# Supplementary Note: Mutations in a Minibinder Against a Bacterial Ferredoxin

The most distinctive residue of this site is an aspartate held in a loop between two cysteines, on the surface of a bacterial ferredoxin, a small electron-carrying protein whose cysteines typically hold iron-sulfur clusters. Every structure and every binding effect below is a computed prediction, not a measurement.

Target, ferredoxin: MAYVIAEPCIGTKDTACADACPVDCIHPKKGEDGNEEAVQLFIDPVECIDCGACVPVCPVSAIYAADDLPDKWAEFQEKNAAHFGR

Starting minibinder, 94 residues: MEELARRVRRYLREMRRILGGRRDARLATRIILDLMRRVMRMSSTEEFKRTTRRHFRELMRRLNVSFRKKMRVKRQFGRIVLLFMAMVAIKAHQ

Modelled complex:
């Protein structure tokens, strides 16, 4: 499983989670193409190592392990993967 | 340091149990121990992230087990990396 960035990230896009990621699998970061246009940040489920380091640093508590993702946000698992063409 | 090694061995043991096969268990052990050795010598966060990603990709690519087992192994890998991150953070403050 991987971690998923869900609805609370929309409109916030705090990059603390990207900075905390030990494999840099969270995009688009500040300064990357697409950051201004993106409504949220996304986690690449293929590169994610399932460590959870990103969870406590998110100021809006938007990040969940896939198997803990609330049902109301189930669509975000696919949205994160689709961003990276997965 | 003894506590770090003990905790890493615990997760590695579980990883090997999940894998079951001698070849895959030996591969995982080699990759984890090599990563640990490199992290012990590192002084750069960027090098840590690059090296960790490389070792993870090698592990996932070379393991010959089901997707479900790979996901269970990934969880153990992530737990080990969290221990390494804590160690690196402590070194940065000394």
């Amino acid at each position: 499983m991987a971690y998923v960035i869900a609805e609370p990230c929309i409109g916030t896009k705090d990059t603390a989670c990207a900075d905390a990621c030990p494999v840099d699998c969270i995009h688009p970061k500040k300064g990357e193409d697409g950051n201004e246009e993106a409504v949220q940040l996304f986690i690449d489920p293929v590169e994610c190592i399932d460590c959870g380091a990103c969870v406590p640093v998110c100021p809006v508590s938007a990040i969940y392990a896939a198997d803990d993702l609330p049902d109301k946000w189930a669509e975000f698992q696919e949205k994160n993967a689709a961003h990276f063409g997965r | 340091m003894e506590e770090l090694a003990r905790r890493v061995r615990r997760y590695l043991r579980e990883m090997r149990r999940i894998l079951g096969g001698r070849r895959d268990a030996r591969l995982a052990t080699r990759i984890i121990l090599d990563l640990m050795r490199r992290v012990m010598r590192m002084s750069s966060t960027e090098e840590f992230k690059r090296t960790t990603r490389r070792h993870f990709r090698e592990l996932m690519r070379r393991l010959n087990v089901s997707f479900r087992k790979k996901m269970r192994v990934k969880r153990q890998f992530g737990r080990i990396v969290l221990l390494f991150m804590a160690m690196v953070a402590i070194k940065a403050h000394q």

The aspartate is D50, flanked by C48 and C51. Around it the target offered a second acid, E47, a greasy patch including P22 and I49, and exposed backbone at M1, D19, C21, V23 and C48. In the starting model, binder helices 3 and 4 covered this surface. K49, R53 and K74 hydrogen-bonded to target backbone, while R57 and R75 formed salt bridges with E47 and D50. T52 rested on V23, and F56, F77, V81, L82 and M85 supplied nonpolar contact. Each mutant below was compared with the incumbent, the best design so far.

## R75K and F77M

The first mutant joined R75K to F77M, both on helix 4. Its predicted binding was far weaker, and the starting design remained the incumbent. R75 had paired with the target's D50 and F77 had lain against I49; neither replacement was placed reliably. Lysine keeps the positive charge, so loss of the aromatic ring at 77 may have mattered more, though the pair leaves this unresolved.

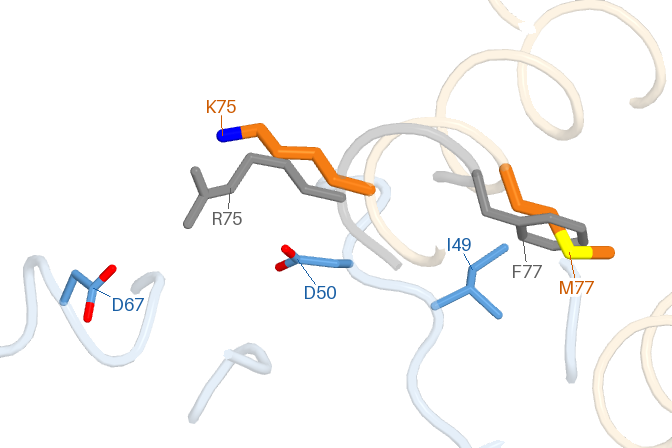
Close-up of R75K and F77M near target residues I49, D50 and D67, with old side chains gray, new ones orange and the target's residues blue. Only one of the repeated predictions is pictured each time, with dashes for its possible hydrogen bonds; the text follows the consensus of the predictions, so the two can differ.

## R57L and F77Q

This mutant combined R57L on helix 3 with F77Q on helix 4. The modelled interface deteriorated severely, and the incumbent stood. R57 had formed a salt bridge with the target's E47, and F77 had covered I49. Leucine cannot pair with an acid, and glutamine is a polar stand-in for a nonpolar ring; either change could plausibly have contributed. No trustworthy position emerged for either new side chain.

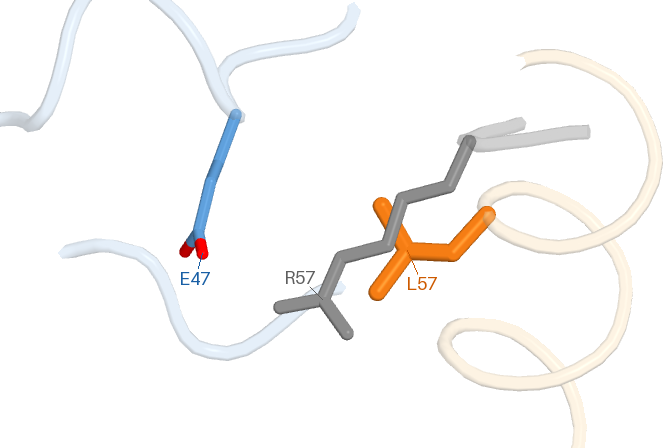
Close-up of R57L beside target residue E47.

## M71S and R75E

Here M71S was paired with R75E, both on helix 4. The mutant was less likely to bind, by the model, a plain loss rather than a collapse, and it was not carried forward. Residue 71 made only marginal contact with the target's M1 before and after. At 75, the salt bridge to D50 vanished and E75 found no stable partner, probably because two negative charges repel. The binder's K74 also lost its hydrogen bond to the backbone of M1.

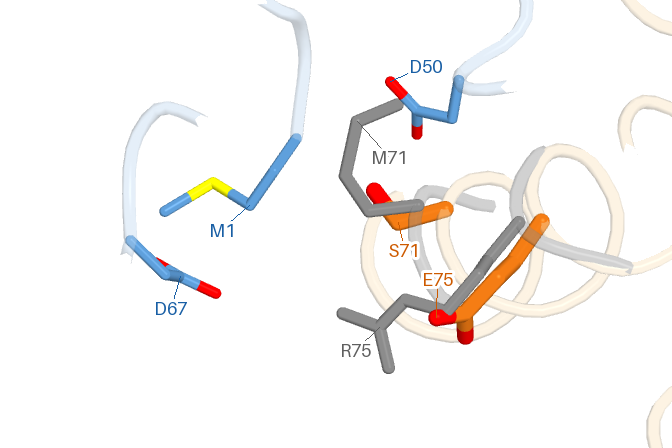
Close-up of R75E and M71S near target residues M1, D50 and D67.

## A5R and K74R

The next mutant carried A5R on helix 1 and K74R on helix 4. Its predicted binding was stronger, and it became the new incumbent. Residue 5 had no steady target contact in either version. R74 kept the side-chain hydrogen bond to the backbone of C48 and the contacts with I49 and D50, but exchanged M1's backbone for that of P45. Arginine's larger polar head may suit this stretch of backbone, although A5R was not tested separately.

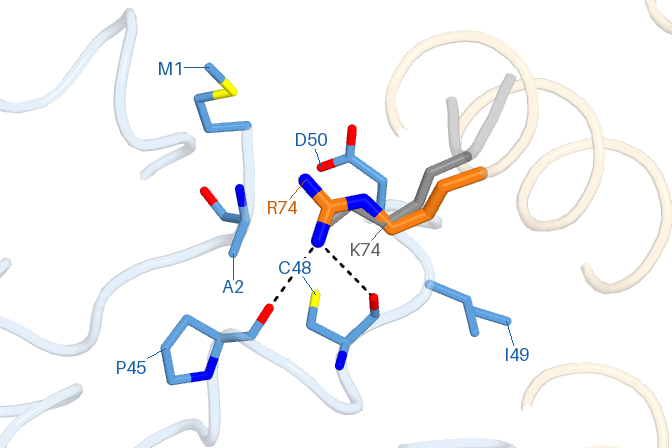
Close-up of K74R near target residues M1, A2, P45, C48, I49 and D50.

## F77H and L82K

Two nonpolar residues of helix 4 changed together in this mutant, through F77H and L82K. The combination was predicted to be strongly deleterious, leaving the incumbent in place. F77 had touched the target's I49, and L82 had sat against C51 and A53. Histidine and lysine are both more polar than what they replaced, a likely mismatch with these surfaces. Neither was modelled in a dependable position, and their effects cannot be separated.

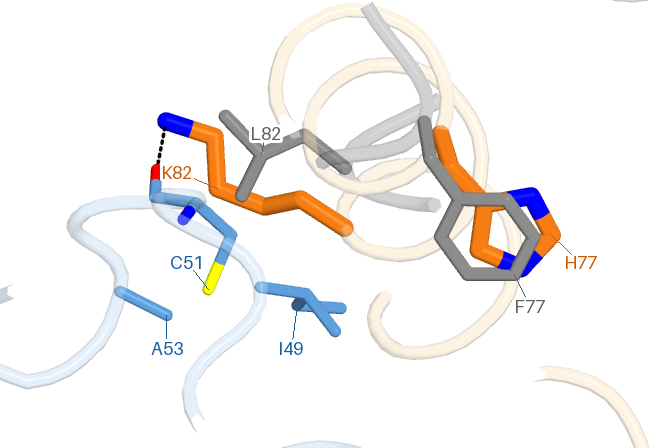
Close-up of L82K and F77H near target residues I49, C51 and A53.

## V81W

V81W, on helix 4, was made alone. The modelled interface deteriorated severely, so the incumbent was retained. V81 had nestled against the target's P22 and I49, whereas W81 could not be placed with confidence. Tryptophan is nonpolar too, so size is the likelier problem: its double ring probably needs more room than valine's small side chain did.

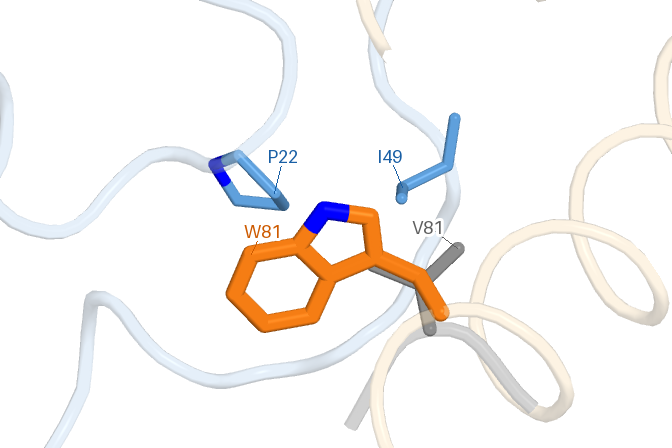
Close-up of V81W near target residues P22 and I49.

## K49Y and R53Y

This mutant replaced two basic residues of helix 3, through K49Y and R53Y. By the model it was far less likely to bind, and the incumbent did not change. K49 had hydrogen-bonded to the backbone of the target's D19 and C21 while touching P22; R53 had reached the backbone of V23 and lain against that residue. Both tyrosines lacked a reliable pose. Losing two long, positively charged side chains may explain the result, without showing which mattered more.

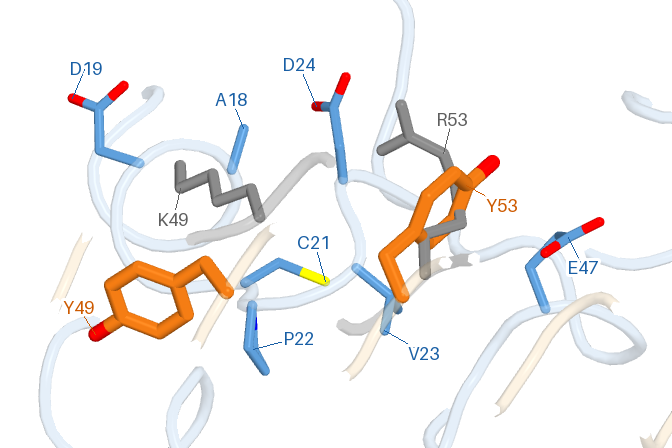
Close-up of K49Y and R53Y near target residues A18, D19, C21, P22, V23, D24 and E47.

## R74G and V81A

R74G and V81A together trimmed two side chains on helix 4. Predicted binding was far weaker, and the incumbent was kept. R74 had hydrogen-bonded to the backbone of the target's P45 and C48 and touched I49 and D50; V81 had covered P22 and I49. Glycine has no side chain to replace those contacts, and alanine offers less nonpolar surface than valine. The likely cause is lost contact, with the shares unknown.

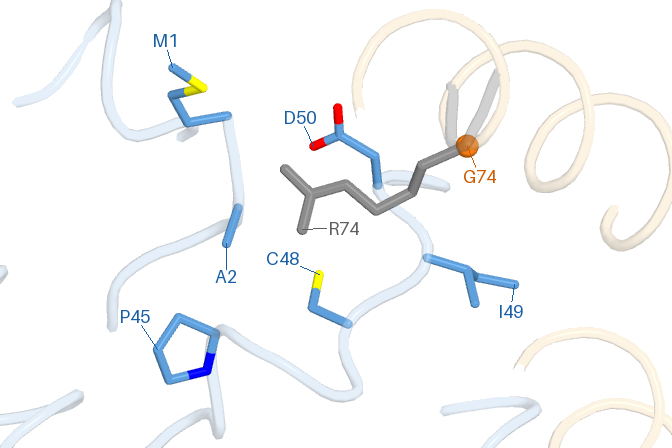
Close-up of R74G, laid onto the earlier design's pose, near target residues M1, A2, P45, C48, I49 and D50.

## R57E

R57E reversed a charge on helix 3 with no accompanying mutation. It was predicted to be severely deleterious, and the incumbent held its place. R57 had formed a salt bridge with the target's E47. A glutamate there would set like charge against like, which probably accounts for the loss. E57 itself had no dependable modelled position.

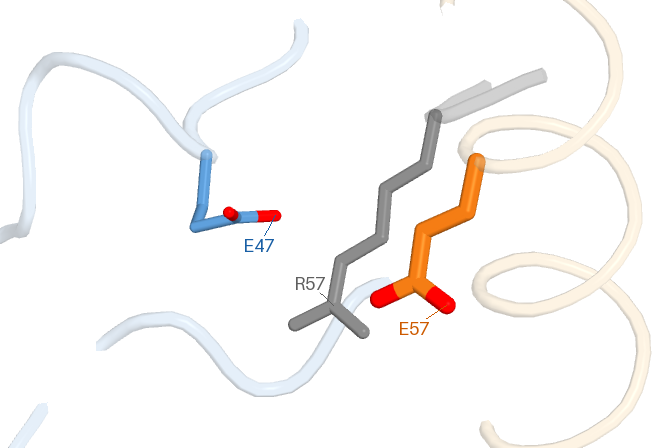
Close-up of R57E near target residue E47.

## Y11H

Y11H was a single mutation on helix 1. This mutant was more likely to bind, by the model, and became the new incumbent. Yet neither Y11 nor H11 had steady contact with the target, and the only recorded change elsewhere was a loss: the binder's M85 no longer touched A53. The contacts therefore do not explain the gain.

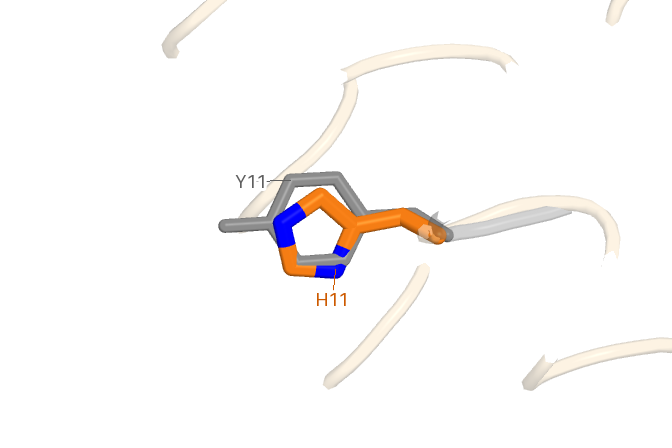
Close-up of Y11H, with no target residue near enough to be drawn.

## R57K and R74H

The next mutant coupled R57K on helix 3 with R74H on helix 4. Its modelled interface deteriorated severely, and it was set aside. In the incumbent, R57 paired with the target's E47, while R74 hydrogen-bonded to the backbone of M1 and P45 and touched M1, I49 and D50. Neither new side chain was placed reliably. Lysine preserves the charge at 57, so the shorter histidine at 74 may be the greater liability, but the pair does not prove it.

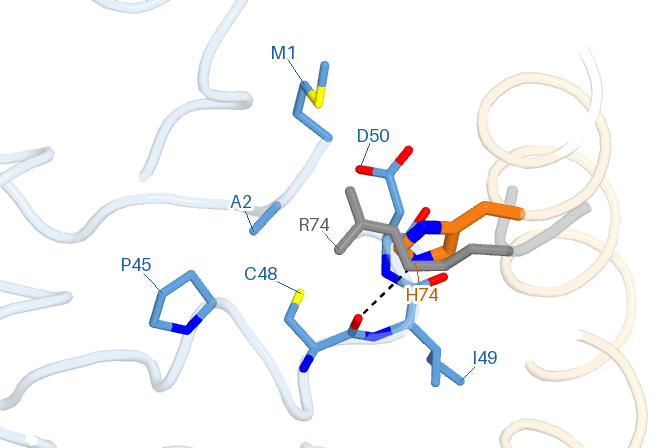
Close-up of R74H near target residues M1, A2, P45, C48, I49 and D50.

## R53K

R53K exchanged one basic residue of helix 3 for another. It was predicted to be essentially neutral, and the incumbent was not replaced. R53 had hydrogen-bonded to the backbone of the target's V23 and rested on that residue. K53 did both and added the same kinds of contact with D24. Both side chains are long and positively charged, which may be why the exchange made so little difference.

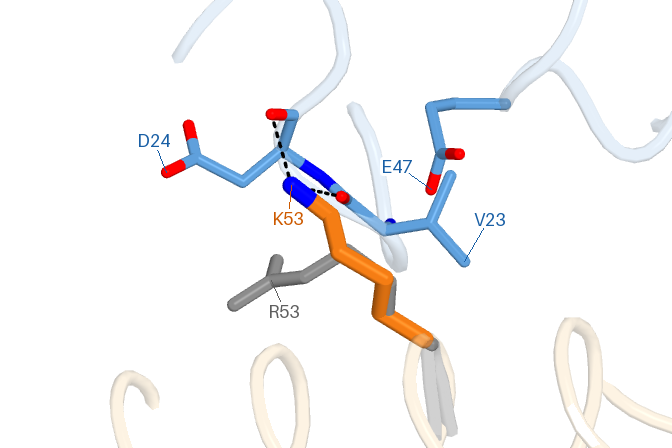
Close-up of R53K near target residues V23, D24 and E47.

## R75P

R75P placed a proline within helix 4. Predicted binding was far weaker, and the incumbent remained. The salt bridge between R75 and the target's D50 was lost, although P75 still touched D50 and the binder's R74 formed a salt bridge with it instead. That substitute did not rescue the mutant. Proline commonly disrupts helices, which, with the lost charge, is a plausible reason.

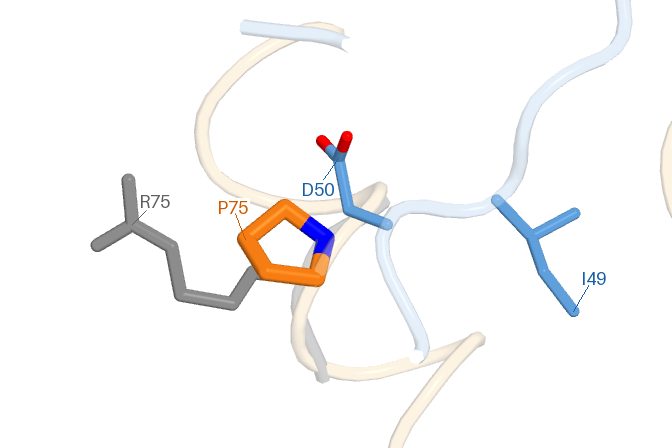
Close-up of R75P near target residues I49 and D50.

## F56M and G78V

This mutant brought together F56M on helix 3 and G78V on helix 4. The change was predicted to be strongly deleterious, so it was not adopted. F56 had lain against the target's E47 and I49, while G78 came only marginally close to I49 and C51. Methionine lacks the aromatic ring, and valine adds bulk where glycine had none. Either could have hurt; both lacked a confident placement.

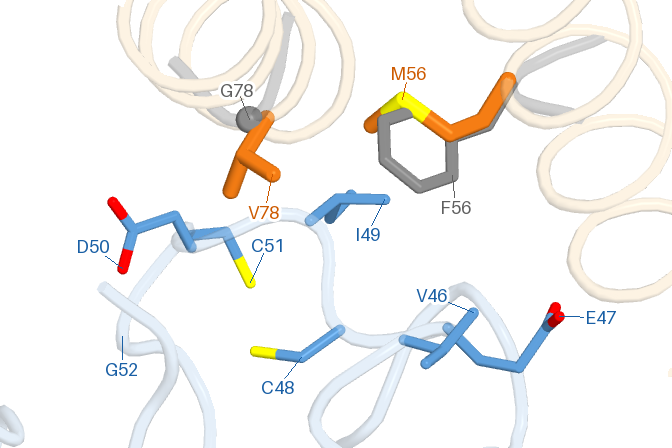
Close-up of F56M and G78V, laid onto the earlier design's pose, near target residues V46, E47, C48, I49, D50, C51 and G52.

## K49V and R74Y

K49V on helix 3 and R74Y on helix 4 were introduced together. By the model, the mutant was far less likely to bind, and the incumbent persisted. K49 had hydrogen-bonded to the backbone of the target's D19 and C21, and R74 to that of M1 and P45. Both mutations removed a positive charge, and valine cannot make side-chain hydrogen bonds at all. These losses probably contributed, though no reliable pose showed how.

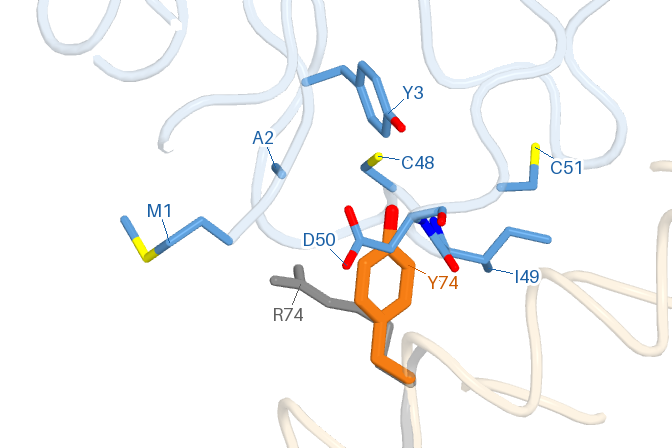
Close-up of R74Y, laid onto the earlier design's pose, near target residues M1, A2, Y3, C48, I49, D50 and C51.

## E46R and M71E

The mutant with E46R on helix 3 and M71E on helix 4 came next. Its modelled interface improved, and it became the new incumbent. Residue 46 had no steady target contact before or after. E71 gained a side-chain hydrogen bond to the backbone of the target's M1, where M71 had no lasting contact. R74 gave up its contacts with M1 but hydrogen-bonded to the backbone of V46, and G78 formed a backbone-to-backbone hydrogen bond with I49. The added polar contacts may explain the gain, but E46R was not isolated.

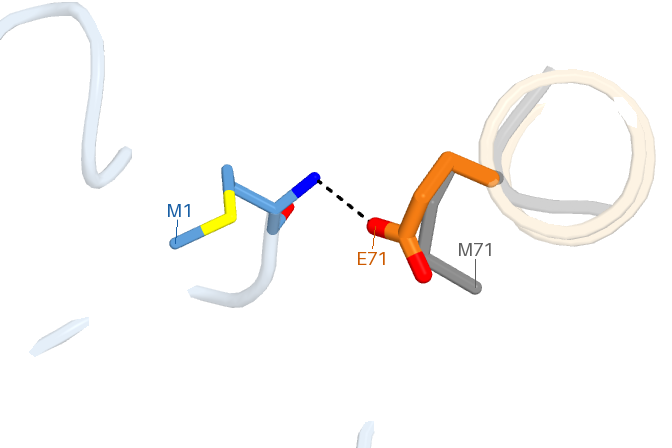
Close-up of M71E near target residue M1.

## F56A and M85Y

F56A on helix 3 was combined with M85Y on helix 4. Predicted binding was far weaker, and the incumbent stayed. F56 had covered the target's E47 and I49, and M85 had touched P22. Alanine leaves most of the phenylalanine's nonpolar surface unreplaced, a likely source of harm, while tyrosine's part remains unclear. Neither residue settled into a trustworthy pose.

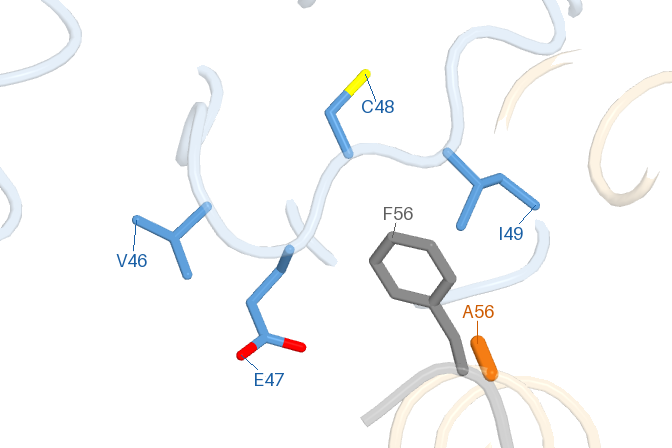
Close-up of F56A near target residues V46, E47, C48 and I49.

## F56Y and V81Y

The last mutant paired F56Y on helix 3 with V81Y on helix 4. The modelled interface deteriorated severely, and the incumbent was unchanged. F56 had rested on the target's E47 and I49, and V81 on P22 and I49; both tyrosines lacked a dependable position. F56Y adds only a hydroxyl group, whereas V81Y adds a whole ring, so crowding at 81 may be the larger fault. The pair cannot settle it.

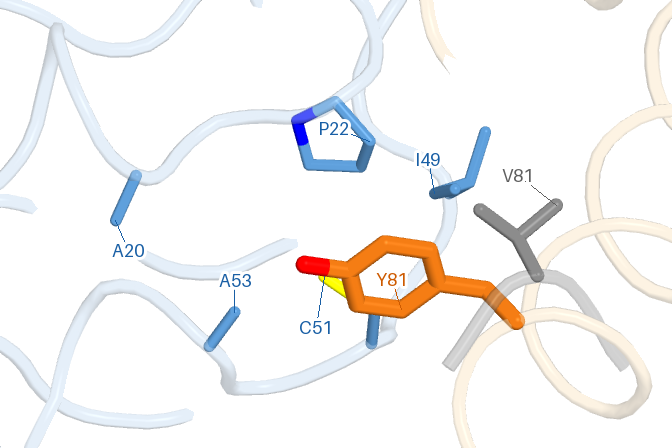
Close-up of V81Y near target residues A20, P22, I49, C51 and A53.

## The final design

The best design overall was the mutant that added E46R and M71E to A5R, K74R and Y11H. Its predicted binding was far stronger than that of the starting design, and its interface was modelled with confidence.

Final design: MEELRRRVRRHLREMRRILGGRRDARLATRIILDLMRRVMRMSSTREFKRTTRRHFRELMRRLNVSFRKKERVRRQFGRIVLLFMAMVAIKAHQ

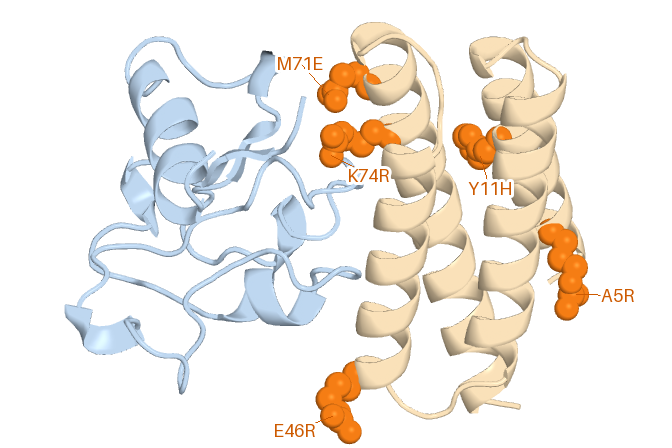
The whole final complex, with the target pale blue, the binder pale orange and the side chains that differ from the start shown as orange spheres.

## What this target wants from a binder

The predictions favor a basic rim around a nonpolar center. Positive side chains suit the target's acids: R57 faces E47, and R75 faces D50. Glutamate at 57 failed alone, as did proline at 75; lysine at either position was tested only alongside another mutation, so it is not ruled out. At 53, arginine and lysine appear interchangeable. K49 and R74 reach exposed backbone, and every replacement that removed either one failed, though always in a pair.

At the center, the predictions favor keeping F56 and F77 aromatic and nonpolar, V81 small but not minimal, and L82 and M85 nonpolar. Only V81W was tested alone here, so the advice is firmest against excess bulk at 81. T52, resting on V23, was never varied. Near M1, glutamate at 71 looks useful, with its share of the gain unproven. Y11H shows that a predicted benefit can also arise away from the interface, for reasons the contacts do not reveal.